# Reshaping a nanobody against a DUF3783 domain-containing protein

The target, a DUF3783 domain-containing protein, poses a problem of mixed chemistry. Its helices set oily methionines and leucines among charged side chains, and a nearby strand offers backbone hydrogen bonds. A binder has to cover the nonpolar surface without leaving buried polar groups unpaired.

Target sequence: MREMVLYYNTVQNPNVAKLKGVLVRMGVRIKNITPEQVTQTVGYLAGIEGYPESEIPEVLPVIEEEMLVMRGFTSRRMDELLMNLRKAGVPKIALKAVVTESNCGWSFYHLYEEIREEHKKMSL

Starting nanobody (VHH): EVQLVESGGGLVQPGGSLRLSCTTSTSNSIVLVQGWYRQAPGKQRELVASISNRGDIYYADSMKGRFTISRDNARNTVFLEMNNLTTEDTAVYYCNALVVLPSGSLQDYWGQGTQVTVSS

Predicted starting complex, target first:
Amino acid sequence: MREMVLYYNTVQNPNVAKLKGVLVRMGVRIKNITPEQVTQTVGYLAGIEGYPESEIPEVLPVIEEEMLVMRGFTSRRMDELLMNLRKAGVPKIALKAVVTESNCGWSFYHLYEEIREEHKKMSL
Amino acid sequence: EVQLVESGGGLVQPGGSLRLSCTTSTSNSIVLVQGWYRQAPGKQRELVASISNRGDIYYADSMKGRFTISRDNARNTVFLEMNNLTTEDTAVYYCNALVVLPSGSLQDYWGQGTQVTVSS
């Protein structure tokens, strides 16, 4: 399975180039997720067979936070990626996830809600 | 729920040794990476060492040769053996775990910290 990152960010900043540079050097495929795609399933966005494109609603929910979602990584490669981001000076991304069998069928927005709530509880 | 339990800190003389331990418990989550960070007064928290669930080890450059990280895979317990301690090693040491939750979320969990004081 090929390593891939689904990356969501609506604000251009100098750290995006550093982040993508690390991903390219590690041979990780990058899929940039747009605001119009947030209602698509995680499986569809990650290119997993069996997850067709969904109709886009007239009113789209909004994600205002950076997200990094990993597909096809081992724990060693996940640790390596995070280490390399730190070495390159990329600030810690609060909302991170891996693609799993249970979340493949969730919309990207639903995944956002789940991990945001979990991150919020951990900060209290 | 993920819980981290640390032990092993204390007061030691320069040149002494300490062994820290940390157990990560979880019911429905996968522990991917465990490690140790430290924070001295007025300084930022810094990585000391980490070990993955597959045994891959990383040490911060300043810690090489004096500190050893190891893991008991059966219990998700990590140990930090600290040798030849100096006053510069005085800090609160925090256990850390990178965990995948059932949602797929990657979360860092932290222990409450254990004080290590190196003093003559």

All structures and binding effects here are computed predictions, not measurements. Residues are numbered sequentially along each chain, not by an antibody scheme. Each design changes the binder and is compared with the current lead, the best design so far.

## P102K

Problem: Should P102K be considered a downgrade from the starting design?

Solution: No, it is predicted to be essentially a lateral move. In the binder's CDR3 loop, Pro102 only grazes target Thr100 and Ser102, and lysine grazes just Ser102. Neither side chain seems close enough to matter much, and proline stays.

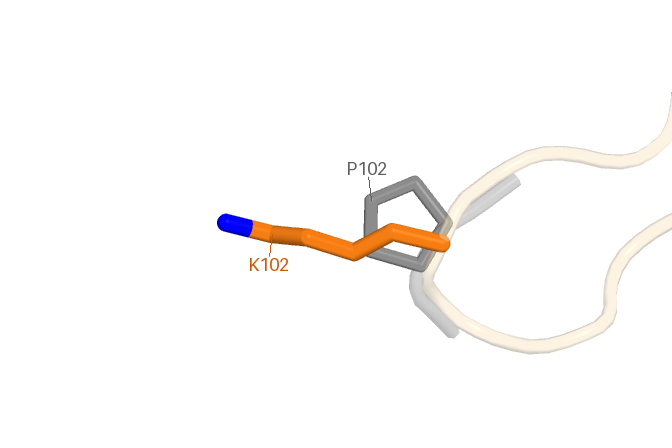
P102K, with no target residue near enough to draw; close-ups show the old side chain in gray, the new in orange and target residues in blue. Throughout, dashed lines are the polar contacts of just the one model drawn; some don't hold up in repeat predictions, and the text doesn't count them.

## L106W

Problem: Is L106W predicted to strengthen or weaken binding?

Solution: It is predicted to weaken it greatly. Binder Leu106 in CDR3 rests against target Met70, Lys96 and Ala97, with a backbone hydrogen bond to Lys96. Tryptophan keeps these and also reaches target Met78 and Val98, while binder Arg54 ends up near the like charge of target Arg76. Crowding by the large ring, and perhaps that repulsion, may outweigh the added contact.

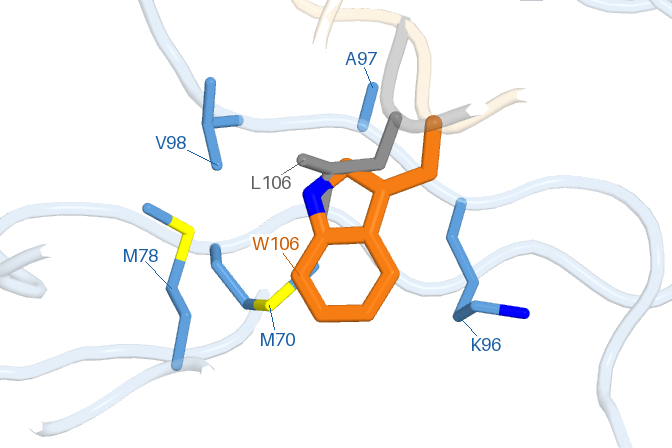
L106W among target Met70, Met78, Lys96, Ala97 and Val98.

## L106Y

Problem: If L106Y were made, would binding suffer?

Solution: Yes, predicted binding would suffer badly. Whereas leucine sits against target Met70, Lys96 and Ala97, the tyrosine design cannot be placed reliably, so no contacts explain the loss. Both aromatic results suggest that this spot suits a smaller aliphatic side chain, and leucine stays.

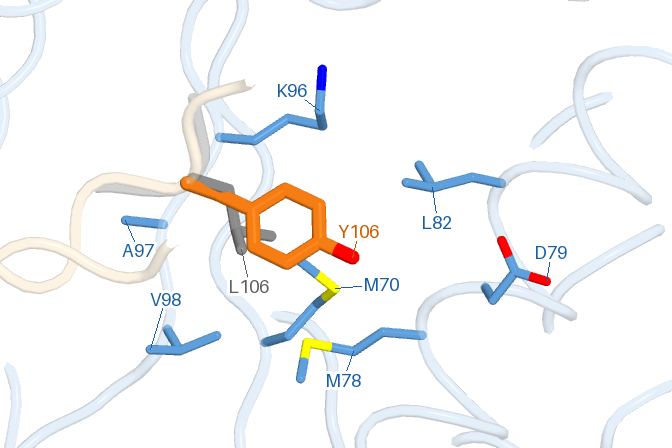
L106Y with target residues including Met70, Met78, Leu82 and Lys96.

## G104A

Problem: Does G104A retain less affinity than the current lead?

Solution: No, it is predicted to hold more, and it takes the lead. Binder Gly104 in CDR3 pairs backbone to backbone with target Val98. Alanine keeps that hydrogen bond and lays its methyl group against the valine, a plausible nonpolar gain. Elsewhere, binder Leu32 trades target Met78 for Leu82, and binder Val33 gains a backbone hydrogen bond to target Asp79.

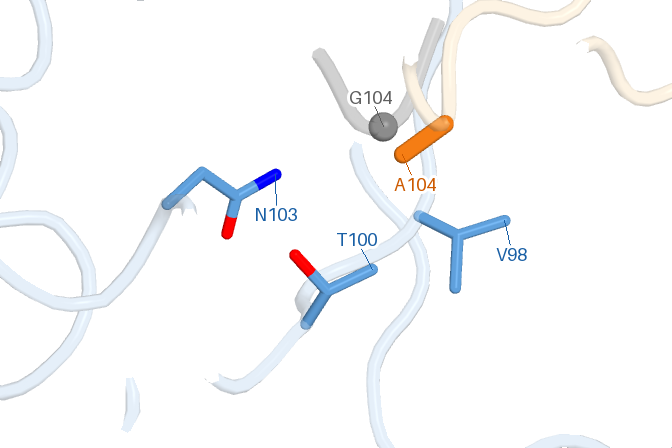
G104A beside target Val98, Thr100 and Asn103.

## I57P

Problem: In deciding which designs to keep, should we expect I57P to bind worse than the current lead?

Solution: No, it is expected to bind better, and it joins G104A in the lead. At this CDR2 position, isoleucine and proline alike only brush target Lys87, so direct contact does not explain the gain. Proline restricts the backbone and may help position binder Leu47 and Tyr58, which now lie against target Arg86.

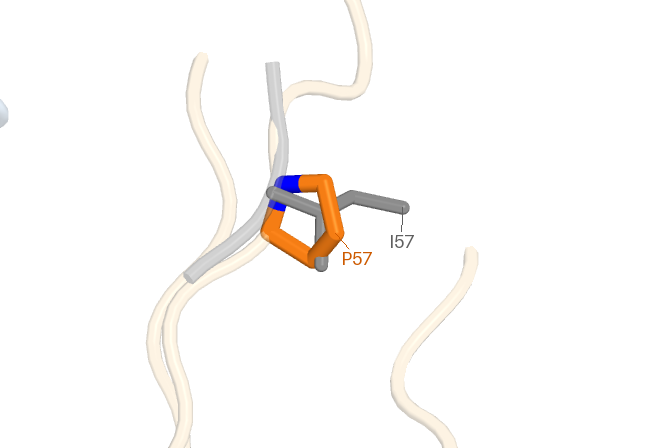
I57P, with no target residue close enough to be drawn.

## L32P and A104G

Problem: If L32P and A104G were adopted together, would they be worth keeping?

Solution: Yes, predicted binding improves, and this design becomes the current lead. In CDR1, binder Leu32 touches target Ser75, Asp79 and Leu82, and the more compact proline keeps Asp79 and Leu82. Restoring binder Gly104 gives up packing against target Val98 but preserves the backbone bond, while binder Ser103 regains its backbone hydrogen bond to target Asn103. The changes arrive together, so neither can take the credit alone.

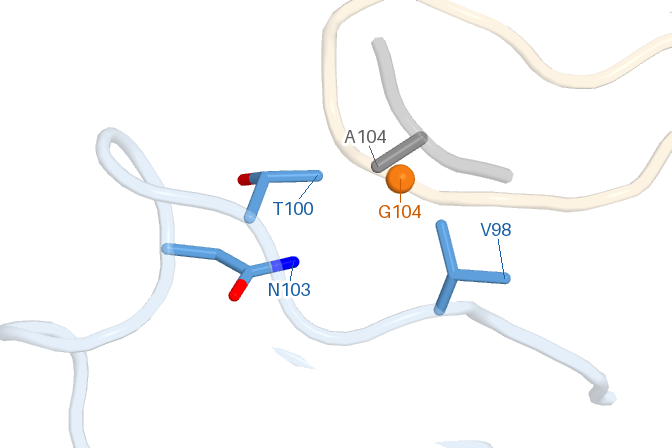
A104G beside target Val98, Thr100 and Asn103.

## G104R

Problem: Should G104R count as a downgrade from the current lead?

Solution: Yes, a large predicted downgrade. Arginine keeps glycine's backbone bond to target Val98 and reaches target Thr100, but neighboring binder Ser103 loses its hold on target Asn103 and Trp106. Given the earlier gain with alanine, the loop seems able to fit a methyl group here but not a long, charged side chain.

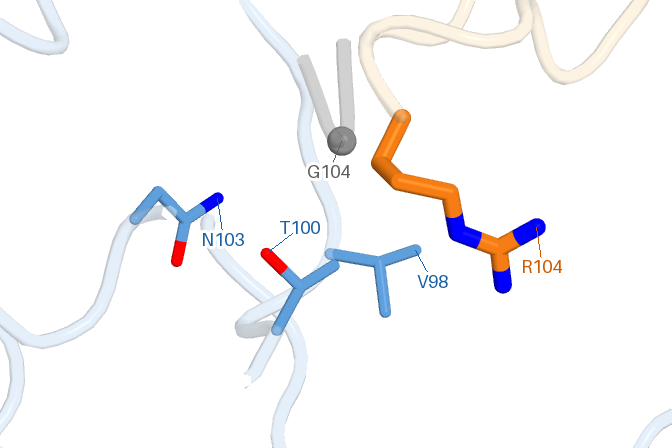
G104R with target Val98, Thr100 and Asn103.

## Y58R and G104S

Problem: Are Y58R and G104S together predicted to strengthen or weaken binding?

Solution: They are predicted to weaken it. In CDR2, binder Tyr58 lies against target Arg86 and Lys87, whereas arginine forms salt bridges with target Asp79 and Glu80 and touches Met83. Binder Ser104 keeps the backbone bond to target Val98 and adds a hydrogen bond to Asn103. However, the nanobody shifts, and its Pro32 and Val33 leave target Leu82. The new polar contacts may not repay that lost packing, though neither change can be blamed alone.

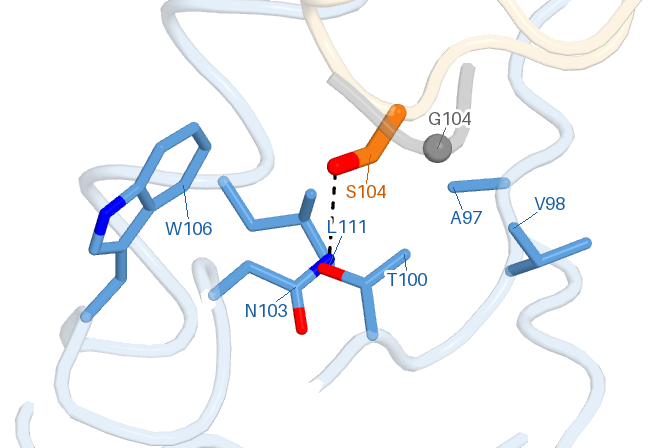
G104S with target residues including Val98, Thr100, Asn103 and Trp106.

## S103I

Problem: Would binding suffer if S103I were made?

Solution: No, it is predicted to hold steady. Binder Ser103 in CDR3 hydrogen-bonds to target Glu118, touches Trp106 and makes a backbone bond to Asn103. Isoleucine keeps the latter contacts but replaces the hydroxyl's bond with packing against target Glu114 and Glu118. The trade appears even, and the current lead keeps serine.

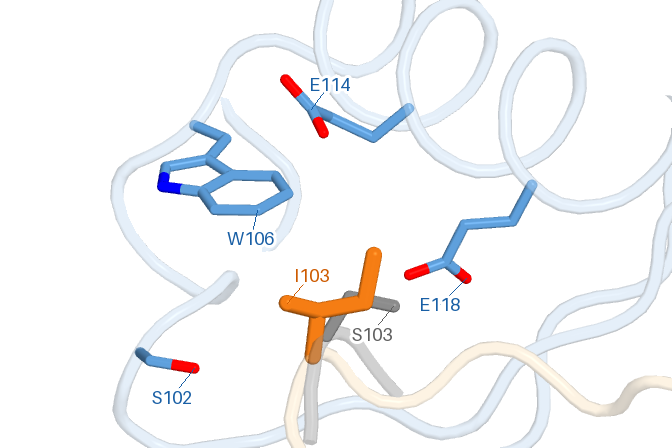
S103I near target Ser102, Trp106, Glu114 and Glu118.

## L98F

Problem: Does L98F retain less affinity than the current lead?

Solution: Yes, it is predicted to retain far less. Binder Leu98 in CDR3 makes a nonpolar contact with target Leu82. Phenylalanine also reaches target Ser75, Met78 and Asp79, but the nanobody repositions, and its Pro32 and Val33 lose target Leu82. The ring probably wedges its neighbors away from the helix, so more contact at one position need not mean a better interface.

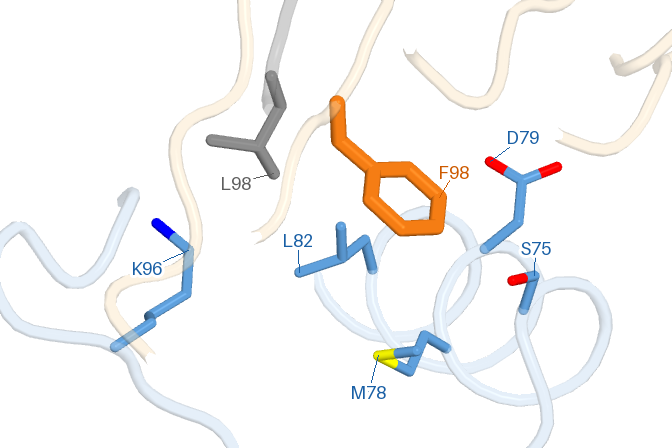
L98F among target Ser75, Met78, Asp79, Leu82 and Lys96.

## P32G

Problem: Should we expect P32G to bind worse than the current lead?

Solution: Yes, it is expected to bind worse. Binder Pro32 sits against target Asp79 and Leu82, while glycine scarcely reaches Met78 and Asp79. Binder Val33 and Asn53 gain backbone hydrogen bonds to target Asp79, but binder Val33 and Leu106 lose target Leu82. Proline likely supplies both nonpolar surface and loop stiffness that glycine lacks.

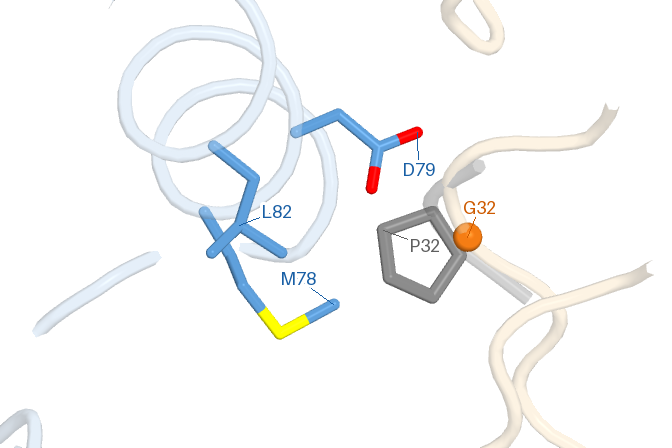
P32G beside target Met78, Asp79 and Leu82.

## S103T

Problem: If S103T were adopted, would it be worth keeping?

Solution: Not especially, as predicted binding barely changes. Threonine also carries a hydroxyl and preserves serine's contacts with target Asn103, Trp106 and Glu118. Added packing against Glu118 and a hydrogen bond from binder Gln107 to target His119 bring no clear benefit, so serine stays.

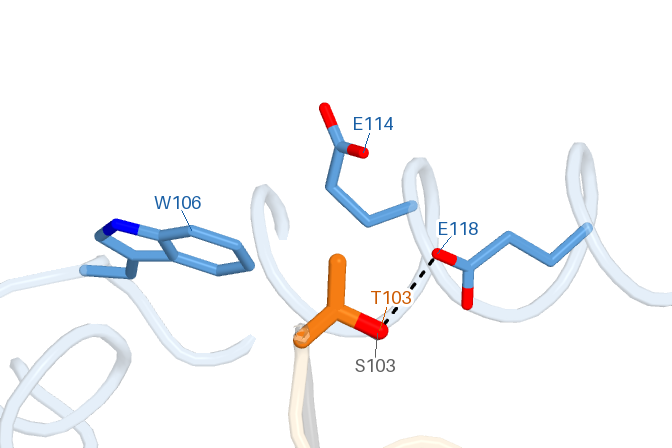
S103T near target Trp106, Glu114 and Glu118.

## S105G

Problem: Is S105G a downgrade from the current lead?

Solution: No, the prediction is a sideways step. Binder Ser105 in CDR3 hydrogen-bonds to target Glu118, whereas glycine only skims that residue and target Lys96, Ala97 and Ile115. The bond seems dispensable, perhaps because water can replace it. The current lead is unchanged.

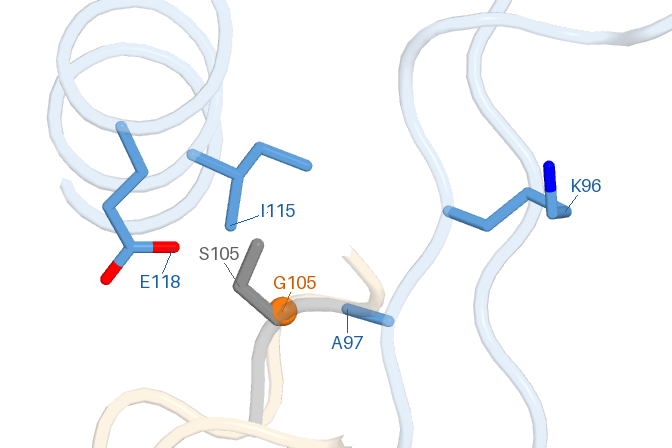
S105G near target Lys96, Ala97, Ile115 and Glu118.

## S103A

Problem: Is S103A predicted to strengthen or weaken binding?

Solution: Neither, as predicted binding stays about the same. Alanine loses serine's contacts with target Trp106 and Glu118 but keeps the backbone hydrogen bond to target Asn103. Every replacement tried here keeps that bond, suggesting that the backbone matters more than the side chain. Serine again remains.

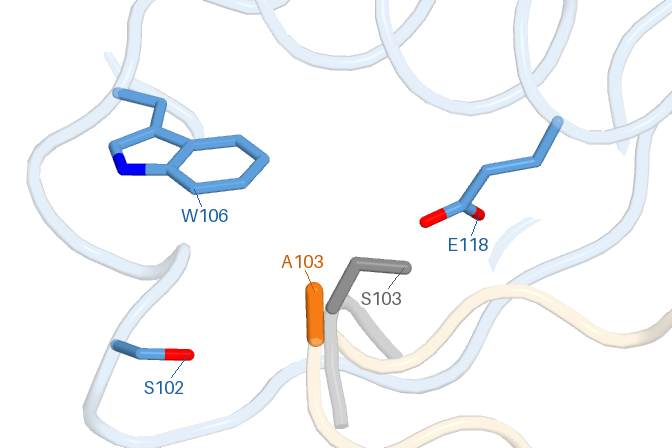
S103A near target Ser102, Trp106 and Glu118.

## S52H and S105A

Problem: If S52H and S105A were both made, would binding suffer?

Solution: Yes, predicted binding would fall sharply. In CDR2, binder Ser52 touches target Met83, while histidine meets Ser75 and Arg76 instead. Binder Ala105 swaps serine's hydrogen bond for packing against target Ile115 and Glu118, and binder Pro32 and Val33 lose target Leu82. Since S105G suggests that hydroxyl is expendable, the bulky histidine is the likelier cause, but it is not tested alone.

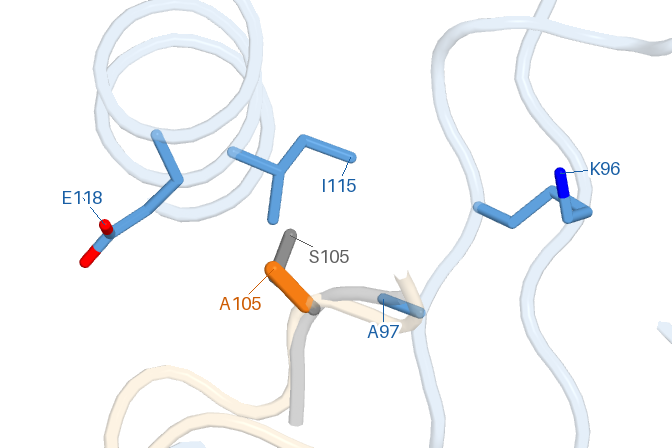
S105A near target Lys96, Ala97, Ile115 and Glu118.

## S50V

Problem: Does S50V retain less affinity than the current lead?

Solution: No, it is predicted to retain about the same. Binder Ser50 in CDR2 hydrogen-bonds to target Arg86, whereas valine leans against target Met83 and Arg86. Packing apparently offsets the lost polar contact, and the change is not carried forward.

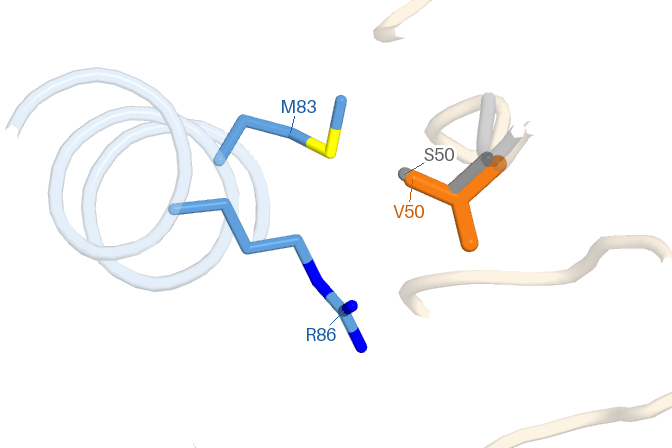
S50V beside target Met83 and Arg86.

## The final design

The best design overall comes from the L32P and A104G step. Because that step reverses G104A, it differs from the start only by L32P and I57P, yet it is predicted to bind far better, with a confidently modelled interface.

Final sequence: EVQLVESGGGLVQPGGSLRLSCTTSTSNSIVPVQGWYRQAPGKQRELVASISNRGDPYYADSMKGRFTISRDNARNTVFLEMNNLTTEDTAVYYCNALVVLPSGSLQDYWGQGTQVTVSS

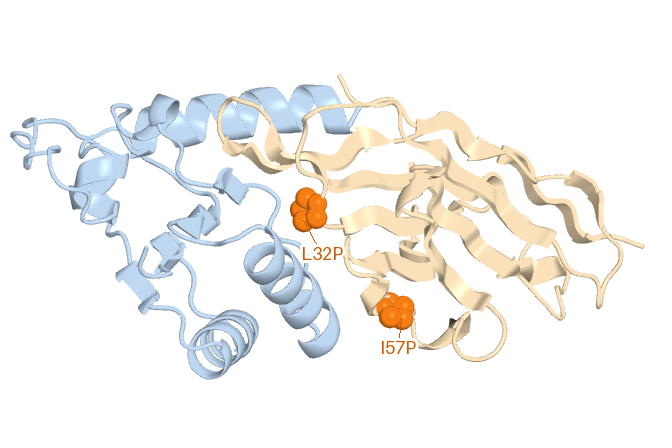
The whole final complex, with the target in pale blue, the binder in pale orange and side chains that differ from the start as orange spheres.

## What this target wants from a binder

The predictions favor a CDR3 that pairs with the target's strand, through backbone bonds from binder positions 104 and 106 to target Val98 and Lys96. Position 104 suits glycine or alanine, and 106 suits leucine. Binder positions 102, 103 and 105 tolerate the single changes tried.

They also favor compact nonpolar side chains around target Leu82, supplied by binder Pro32, Val33, Leu98 and Leu106, along with proline at binder position 57. Binder Tyr58 lies against target Arg86 and Lys87, and binder Asp56 and Asp108 form salt bridges with target Lys87 and Lys92, though none of these is tested alone.

The changes to avoid in the binder are aromatic rings at 98 or 106, arginine at 104, glycine at 32, and the pairs Y58R with G104S and S52H with S105A. Designs that pull CDR1 off target Leu82 are consistently predicted to bind worse, even when they add contacts elsewhere.